Interviewer: The target is a CUB domain of human cubilin: CGGTFYMAEGIFNSPGYPDIYPPNVECVWNIVSSPGNRLQLSFISFQLEDSQDCSRDFVEIREGNATGHLVGRYCGNSFPLNYSSIVGHTLWVRFISDGSGSGTGFQATFMKI

The starting design is a 79-residue minibinder: QLPTEEEAVRILKEKFGLSEKNAKRFFGVINFVMVQGGNATKEERRAHQKVYKELREEGLTDEMIRTFIRYYALWLERQ

Backbone model:
């Protein structure tokens, strides 16, 4: 799971989608465009196991990399907001599942804008 | 801003053989994703996910979605 995308548009999903995602995984996707380009990230579906403060299963979105500006952290049925990058040309998306939660996961789409 | 419903439905029927009913439902799903997404109400998000699940069960594929997003991107470029 995970990987790096350089194309103008695409789709990616949690492992096992649309079936139940596996426990104890960590997936990272990097969406990379050229400087001067903007990216929009949108979610077609989103159903993760809920937890307080999304501390168990979650999707985390940041600009740049793992230490970049936090865009949002989502779990349960908290459908992520559409995000259009303003400054950066790279989006970093992380999916984490723990040992006990389950759900159908997510499917996301991105495009250069 | 998405293609008109009429244009999208035509493409979906011609390229993928979808019924007019399912082409309209798929256009509605994509319009929701691109325009509202998480800005929608909880009720709207729940309804959206139900429709998407039904379409997947009826044979909507990732290839169909990817192809339509490509047409959407090209349509935006022409605006």
């Amino acid at each position: 799971c995970g990987g790096t995308f350089y194309m103008a548009e695409g789709i990616f999903n949690s492992p096992g989608y649309p079936d139940i995602y596996p426990p104890n995984v960590e997936c990272v996707w990097n969406i990379v465009s050229s400087p001067g380009n903007r990216l929009q990230l949108s979610f077609i579906s989103f159903q993760l196991e809920d937890s307080q403060d999304c501390s168990r299963d979650f999707v985390e979105i940041r600009e740049g990399n793992a230490t970049g500006h936090l865009v949002g952290r989502y779990c349960g049925n908290s459908f992520p907001l559409n995000y259009s990058s303003i400054v950066g040309h790279t989006l970093w998306v992380r999916f984490i599942s723990d040992g006990s939660g389950s759900g159908t996961g997510f499917q996301a789409t991105f495009m250069k804008i | 801003q998405l293609p008109t419903e009429e244009e999208a439905v035509r493409i979906l029927k011609e390229k993928f053989g979808l019924s007019e009913k399912n082409a309209k439902r798929f256009f509605g799903v994509i319009n929701f994703v691109m325009v509202q997404g998480g800005n929608a109400t909880k009720e709207e998000r729940r309804a959206h996910q139900k429709v998407y699940k039904e379409l997947r069960e009826e044979g909507l594929t990732d290839e169909m979605i990817r192809t339509f997003i490509r047409y959407y991107a090209l349509w935006l470029e022409r605006q």

Where do they meet?

Designer: Mainly on the target's strands. Binder helix 3 lies against target Ile44, Ser45 and loop residue Phe79, helix 4 covers Glu9, Thr109 and Met111, and helix 2 reaches Phe43 and Asn82. Every structure and every verdict on binding here is computed, not measured. Each mutant is compared with the incumbent, the best design so far.

Interviewer: True or false: Q49N+E57K+R66L is predicted to weaken binding.

Designer: False, it strengthens it and becomes the incumbent. In helix 3, Asn49 keeps the glutamine's hydrogen bond to the target's Phe46 backbone and trades contact with Phe79 for a bond to Ser45. In helix 4, Arg66 only grazed target Ile11, whereas Leu66 settles against Glu9, Gly10, Ile11 and Thr109, plausibly burying more surface. Position 57 makes no lasting contact either way. The pose also shifts, so no single substitution gets the credit.

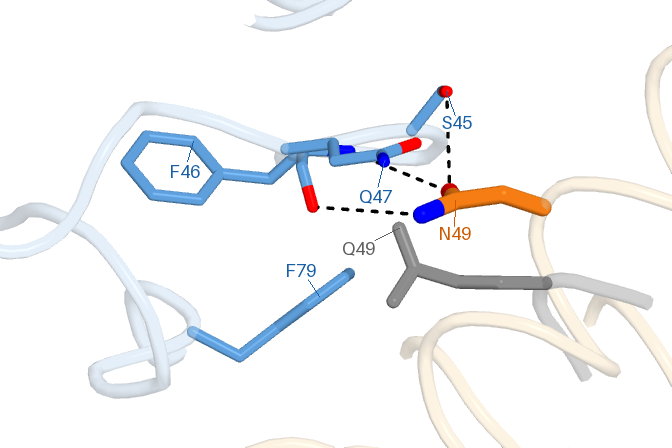
Q49N beside target Ser45, Phe46, Gln47 and Phe79, with the old side chain gray, the new one orange and target residues blue. Each close-up shows one of several predicted models, with close polar atoms joined by dashes; the discussion ignores those that don't recur across predictions.

Interviewer: Classify the predicted effect of H48K+V51T+A73L: enhancing, neutral or detrimental?

Designer: Enhancing, and all are kept. Leu73 in helix 4 rests on target Gln40 as alanine did, with more nonpolar bulk. In helix 3, Lys48 gives up histidine's contacts with the target's Ile44 backbone and Phe79, while position 51 stays off the interface. Binder Lys53 gains contacts with target Tyr17 and Gln47. Which substitution helps is unresolved.

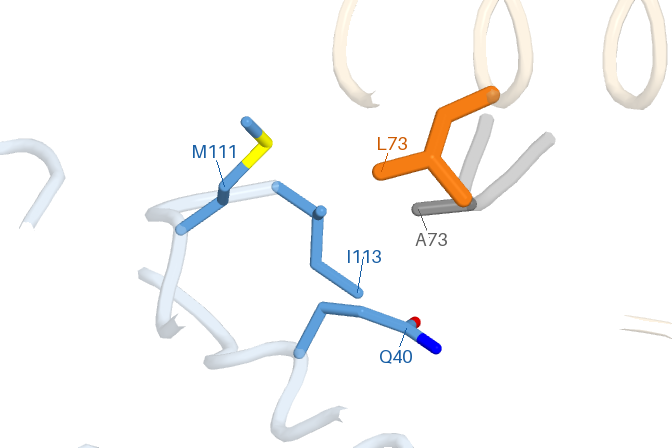
A73L with target Gln40, Met111 and Ile113.

Interviewer: Which direction does modelled binding move with Y52F?

Designer: Downward. The helix 3 ring still lies on target Ile44, Ser45 and Gln107, but without its hydroxyl it cannot hydrogen-bond to Gln107. That probably matters, though binder Lys53 also loses its hold on target Tyr17 and Gln47.

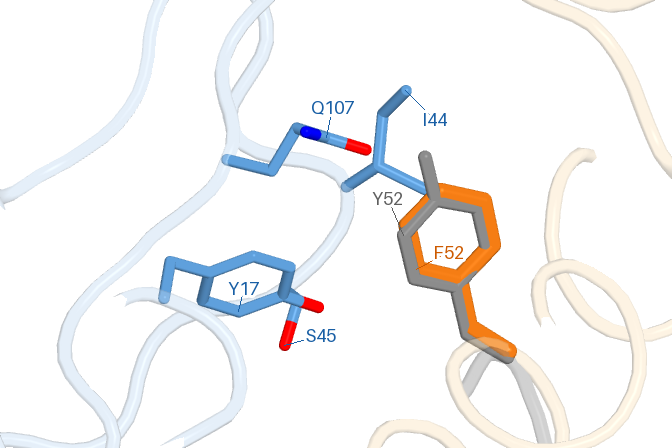
Y52F with target Tyr17, Ile44, Ser45 and Gln107.

Interviewer: True or false: L66Y makes a weaker binder in the predictions.

Designer: True. Tyrosine adds a hydrogen bond to the target's Ile11 backbone but gives up leucine's packing on Thr109 and Met111, and binder Arg56 lets go of target Gln107. A compact, branched side chain seems to fit here better than a long, flat ring.

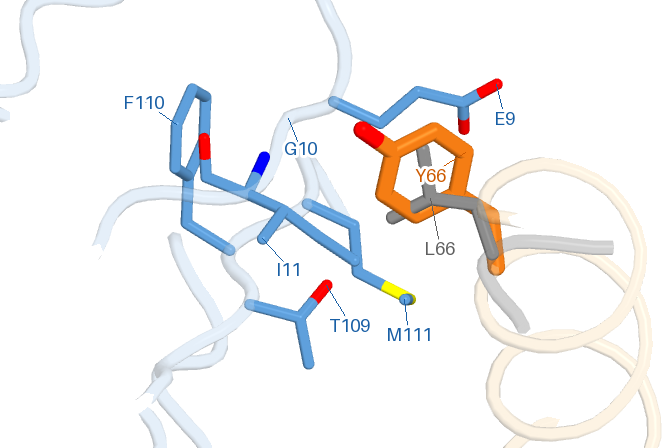
L66Y with target Glu9, Gly10, Ile11, Thr109 and Met111.

Interviewer: Is N49H+Y52K+R70K expected to be enhancing, neutral or detrimental?

Designer: Strongly detrimental, with no reliable binding arrangement left. In the incumbent, Asn49 bonds to target Ser45 and Phe46, and Tyr52 covers Ile44 and bonds to Gln107. Arg70, in helix 4, forms a salt bridge with target Glu9, leans on Met111 and bonds to the Lys112 backbone. With all of these changed together, the blame cannot be divided.

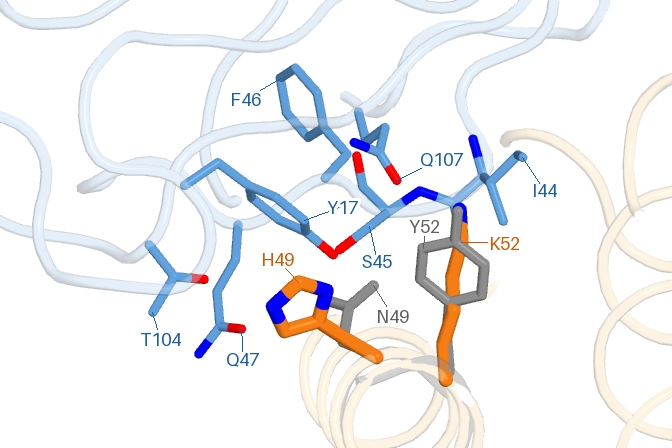
Y52K and N49H laid onto the incumbent's pose, near target Ile44, Ser45, Phe46 and Gln107.

Interviewer: Which way does predicted binding go with I65M?

Designer: Sharply down. Ile65 in helix 4 sits on target Ile11, while methionine reaches to Ile44 instead. Binder Asn49 loses its bond to the target's Phe46 backbone, and Tyr52 comes off Ser45. The longer side chain may disturb how helix 3 seats.

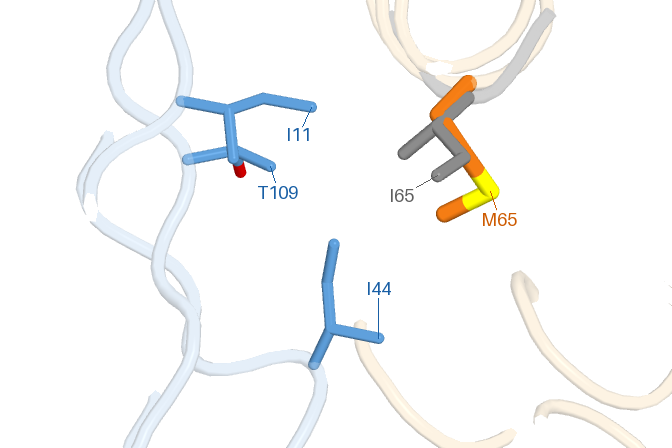
I65M with target Ile11, Ile44 and Thr109.

Interviewer: True or false: A40L lowers computed affinity.

Designer: True, by a lot. The binder's loop residue Ala40 just brushes target Phe79, and leucine finds no stable partner. Binder Lys53 also loses target Tyr17, Gln47 and Thr104. The local contacts do not explain so large a drop.

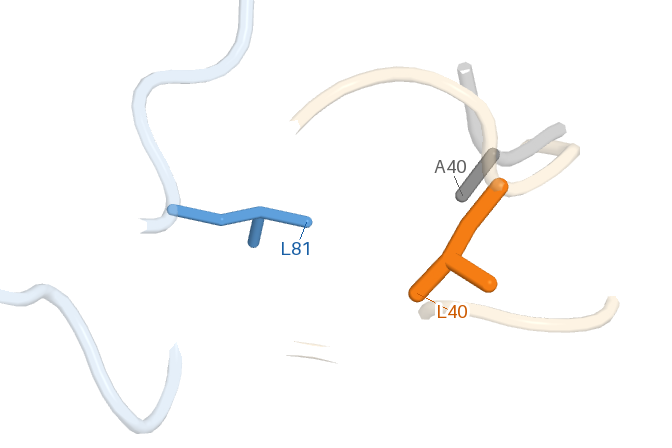
A40L near target Leu81.

Interviewer: How do the predictions classify W75M?

Designer: Enhancing, so it joins the incumbent. Neither side chain at this helix 4 position has a lasting target contact. Binder Met34 gains a backbone hydrogen bond with target Asn82, but that also appeared with L66Y, so the contacts leave the gain largely unexplained.

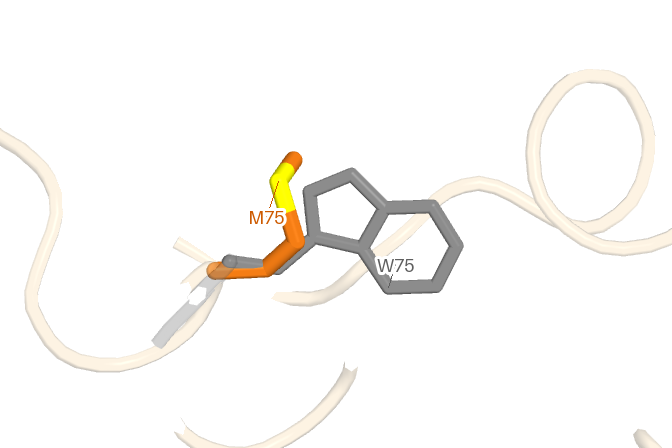
W75M, with no target residue close enough to draw.

Interviewer: Where does modelled binding move with G38M+R45L+N49R?

Designer: Far downward. Met38 packs against target Leu81, which the loop glycine hardly reached. Leu45 in helix 3 keeps arginine's contact with target Phe79 and adds Asn77. Arg49 rests on target Gln47, abandoning the bonds to Ser45 and Phe46. Added packing evidently guarantees nothing, though this mutant alone cannot identify the cause.

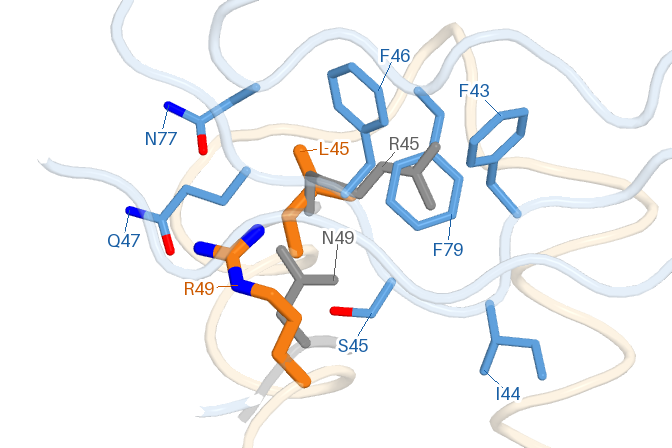
N49R and R45L with target Ser45, Phe46, Gln47, Asn77 and Phe79.

Interviewer: True or false: D62S+R70A+L73A is expected to weaken binding.

Designer: True, severely, and no dependable pose emerges. These substitutions all shorten helix 4 side chains: Asp62 lay on target Ile11, Arg70 paired with Glu9, and Leu73 covered Gln40 and Met111. Together they probably strip too much from that helix's grip.

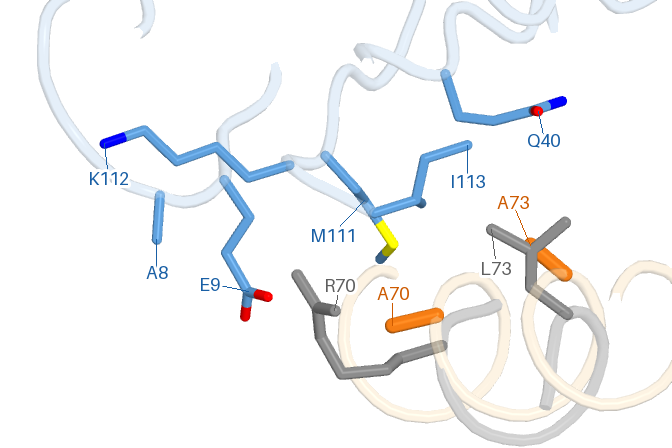
R70A and L73A laid onto the incumbent's pose, near target Glu9, Gln40, Met111 and Lys112.

Interviewer: Now that the incumbent carries Met75, how would you classify I65M's predicted effect?

Designer: Detrimental, though less so than before. Methionine again leaves target Ile11 for Ile44, this time without other contacts changing. That points to isoleucine's fit against Ile11 as worth keeping.

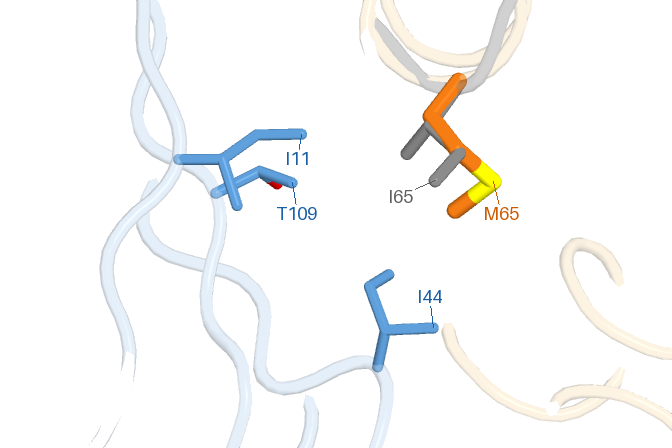
I65M in the Met75 background, with target Ile11, Ile44 and Thr109.

Interviewer: Which direction does computed binding take with R56S?

Designer: Steeply downward. Arg56 reaches from helix 3 to hydrogen-bond with target Gln107, and serine is presumably too short to do so. The backbone bond between binder Met34 and target Asn82 goes as well.

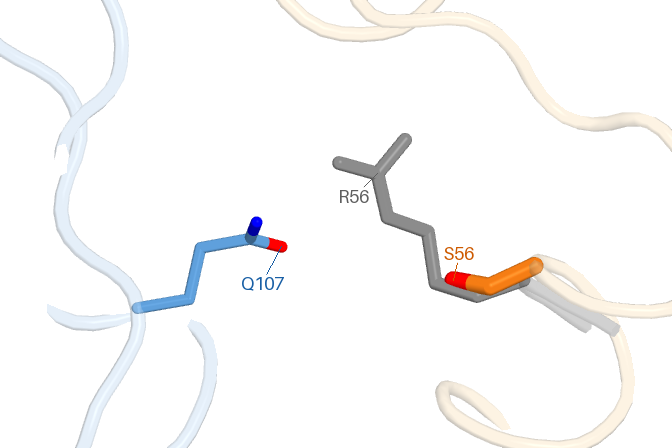
R56S with target Gln107.

Interviewer: True or false: Y52F weakens predicted binding in the present incumbent.

Designer: True. Phenylalanine packs on target Ile44, Ser45, Gln107 and even Tyr17, yet the hydrogen bond to Gln107 is gone. With no losses elsewhere, this is cleaner evidence that the hydroxyl matters.

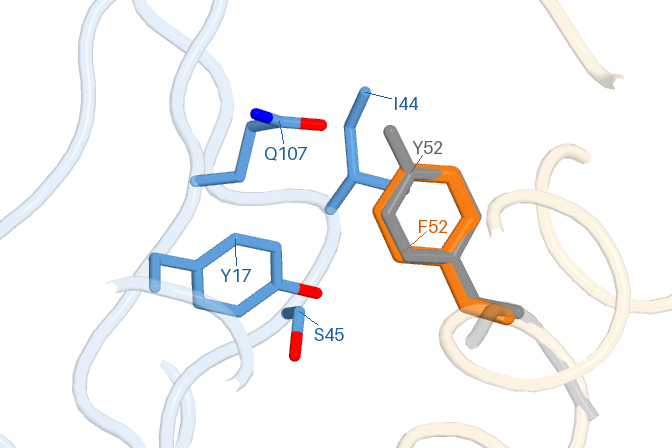
Y52F in the Met75 background, with target Tyr17, Ile44, Ser45 and Gln107.

Interviewer: Is N49R alone modelled as enhancing, neutral or detrimental?

Designer: Neutral, so the incumbent keeps Asn49. Arginine swaps the bonds to target Ser45 and Phe46 for packing on Gln47, while binder Arg45 gains packing and a backbone bond at target Asn77, perhaps compensating. The earlier drop with G38M+R45L+N49R therefore seems to need G38M, R45L or both, possibly in concert with Arg49.

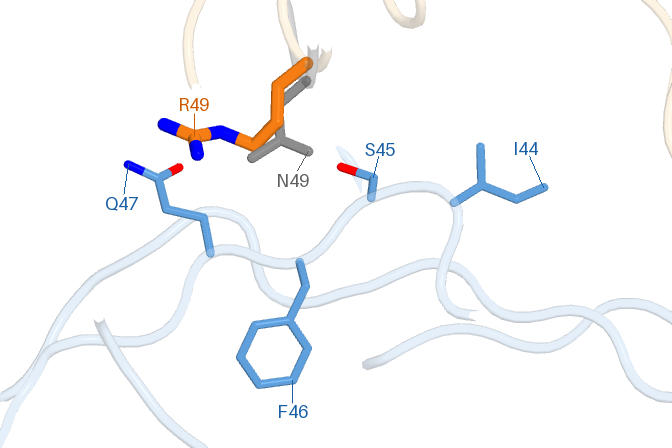
N49R with target Ile44, Ser45, Phe46 and Gln47.

Interviewer: Which way is binding expected to move with I30P+M34E+G38A?

Designer: Far down, with no trustworthy pose. Ile30 had no stable target contact, but proline may break helix 2. Glu34 puts a charge where methionine lay against target Asn82, and Ala38 could stiffen the loop beside target Phe79 and Leu81. Any of these could contribute.

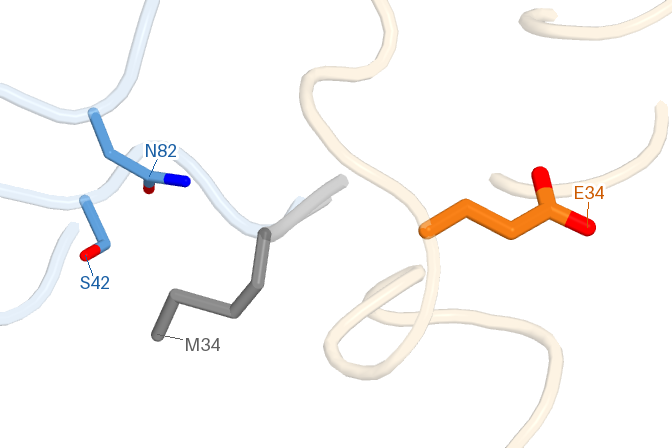
M34E laid onto the incumbent's pose, near target Ser42 and Asn82.

Interviewer: True or false: I65E is predicted to make a weaker binder.

Designer: True, much weaker, and the binder finds no convincing placement. A carboxylate replaces the side chain that lay on target Ile11, and burying charge there is likely costly. Since methionine also loses, both shape and hydrophobicity appear to count.

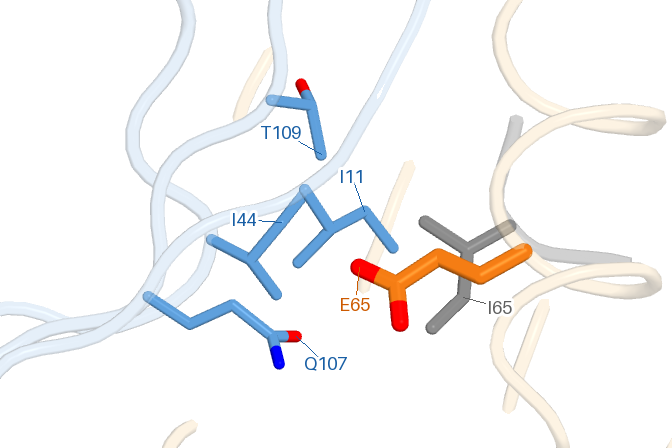
I65E with target Ile11, Ile44, Gln107 and Thr109.

Interviewer: How would you classify the computed effect of L73D?

Designer: Detrimental. Aspartate hydrogen-bonds to target Gln40 but gives up leucine's packing on Gln40 and Met111, and binder Met34 loses its bond to target Asn82. The new polar contact apparently does not repay the lost nonpolar cover.

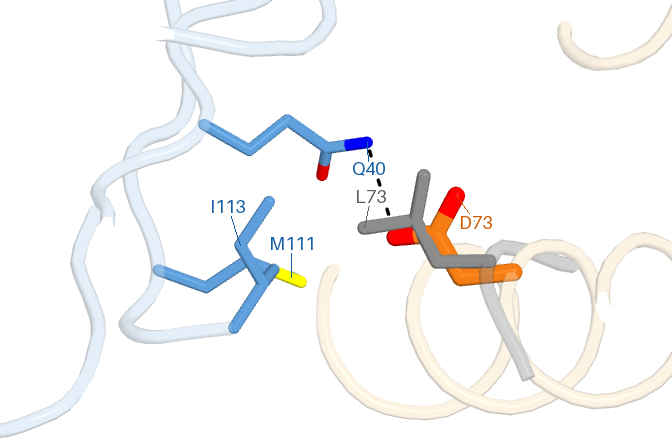
L73D with target Gln40, Met111 and Ile113.

Interviewer: In which direction does K42Y move predicted binding?

Designer: Upward, and it is carried forward. Lys42 in helix 3 only skimmed target Asn77, whereas tyrosine packs against it. Binder Arg45 also gains a hydrogen bond to the target's Phe43 backbone. A broad ring may seat this end of the helix better than a flexible lysine.

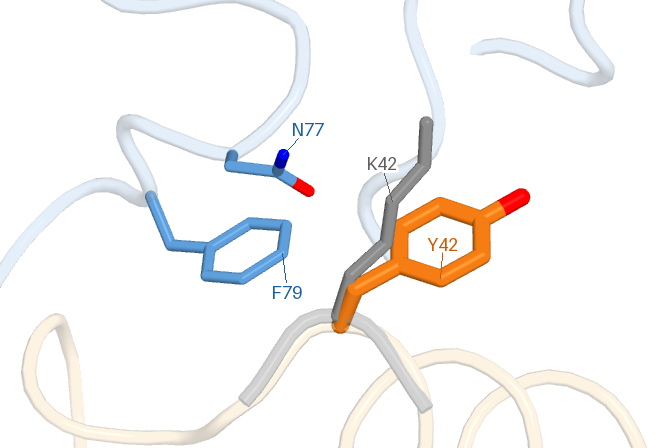
K42Y with target Asn77 and Phe79.

Interviewer: True or false: R70D reduces modelled binding.

Designer: True, drastically, leaving no credible pose. Aspartate puts a negative charge where arginine paired with target Glu9, and is probably too short for Met111 and the Lys112 backbone. The earlier mutants with lysine or alanine here also lost their pose, but only this one isolates the position.

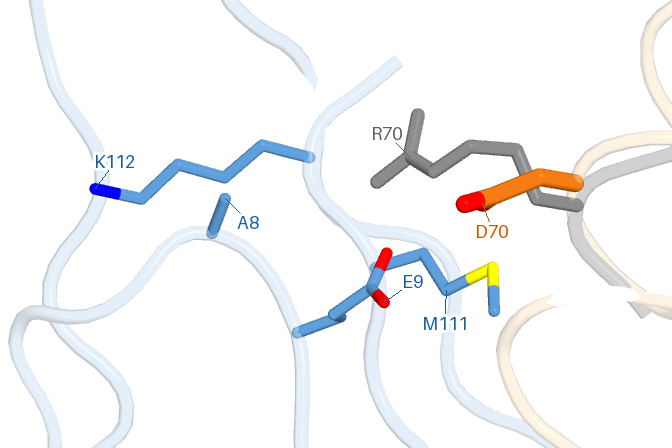
R70D laid onto the incumbent's pose, near target Ala8, Glu9, Met111 and Lys112.

Interviewer: Which design comes out best overall?

Designer: The one carrying K42Y+H48K+Q49N+V51T+E57K+R66L+A73L+W75M. It is predicted to bind far better than the start, with a confidently modelled interface. Its sequence is: QLPTEEEAVRILKEKFGLSEKNAKRFFGVINFVMVQGGNATYEERRAKNKTYKELRKEGLTDEMILTFIRYYLLMLERQ

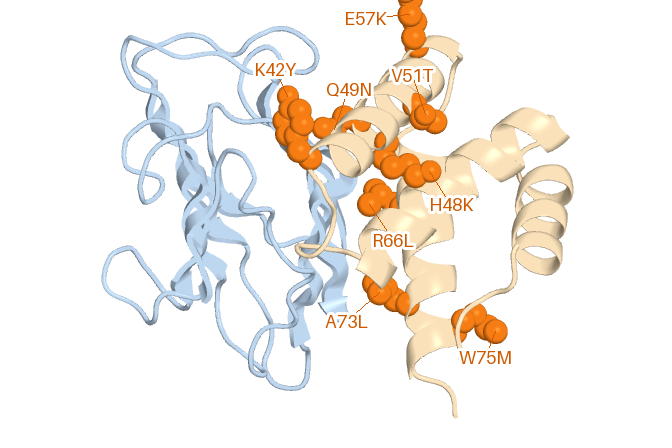
The final complex, with the target pale blue, the binder pale orange and side chains that differ from the start as orange spheres.

Interviewer: So what does this target want from a binder?

Designer: On helix 4, the predictions favor aliphatic side chains of the right shape: Ile65 on target Ile11, Leu66 across Glu9 to Ile11, Thr109 and Met111, and Leu73 on Gln40. Alongside them, Arg70 pairs with target Glu9. Binder Ile69 on target Ile44, Thr109 and Met111, and binder Glu77 paired with target Arg38, also contribute contacts, though neither was varied.

On helix 3, they favor Tyr52 and Arg56 hydrogen-bonding to target Gln107, and Tyr42 against target Asn77. Position 49 accepts asparagine or arginine.

They disfavor acidic residues at binder positions 65, 70 and 73, methionine at 65, tyrosine at 66, leucine at 40, shortening Arg56 and removing the Tyr52 hydroxyl. At 66 and 73, giving up close packing for a new hydrogen bond is predicted to be a poor trade.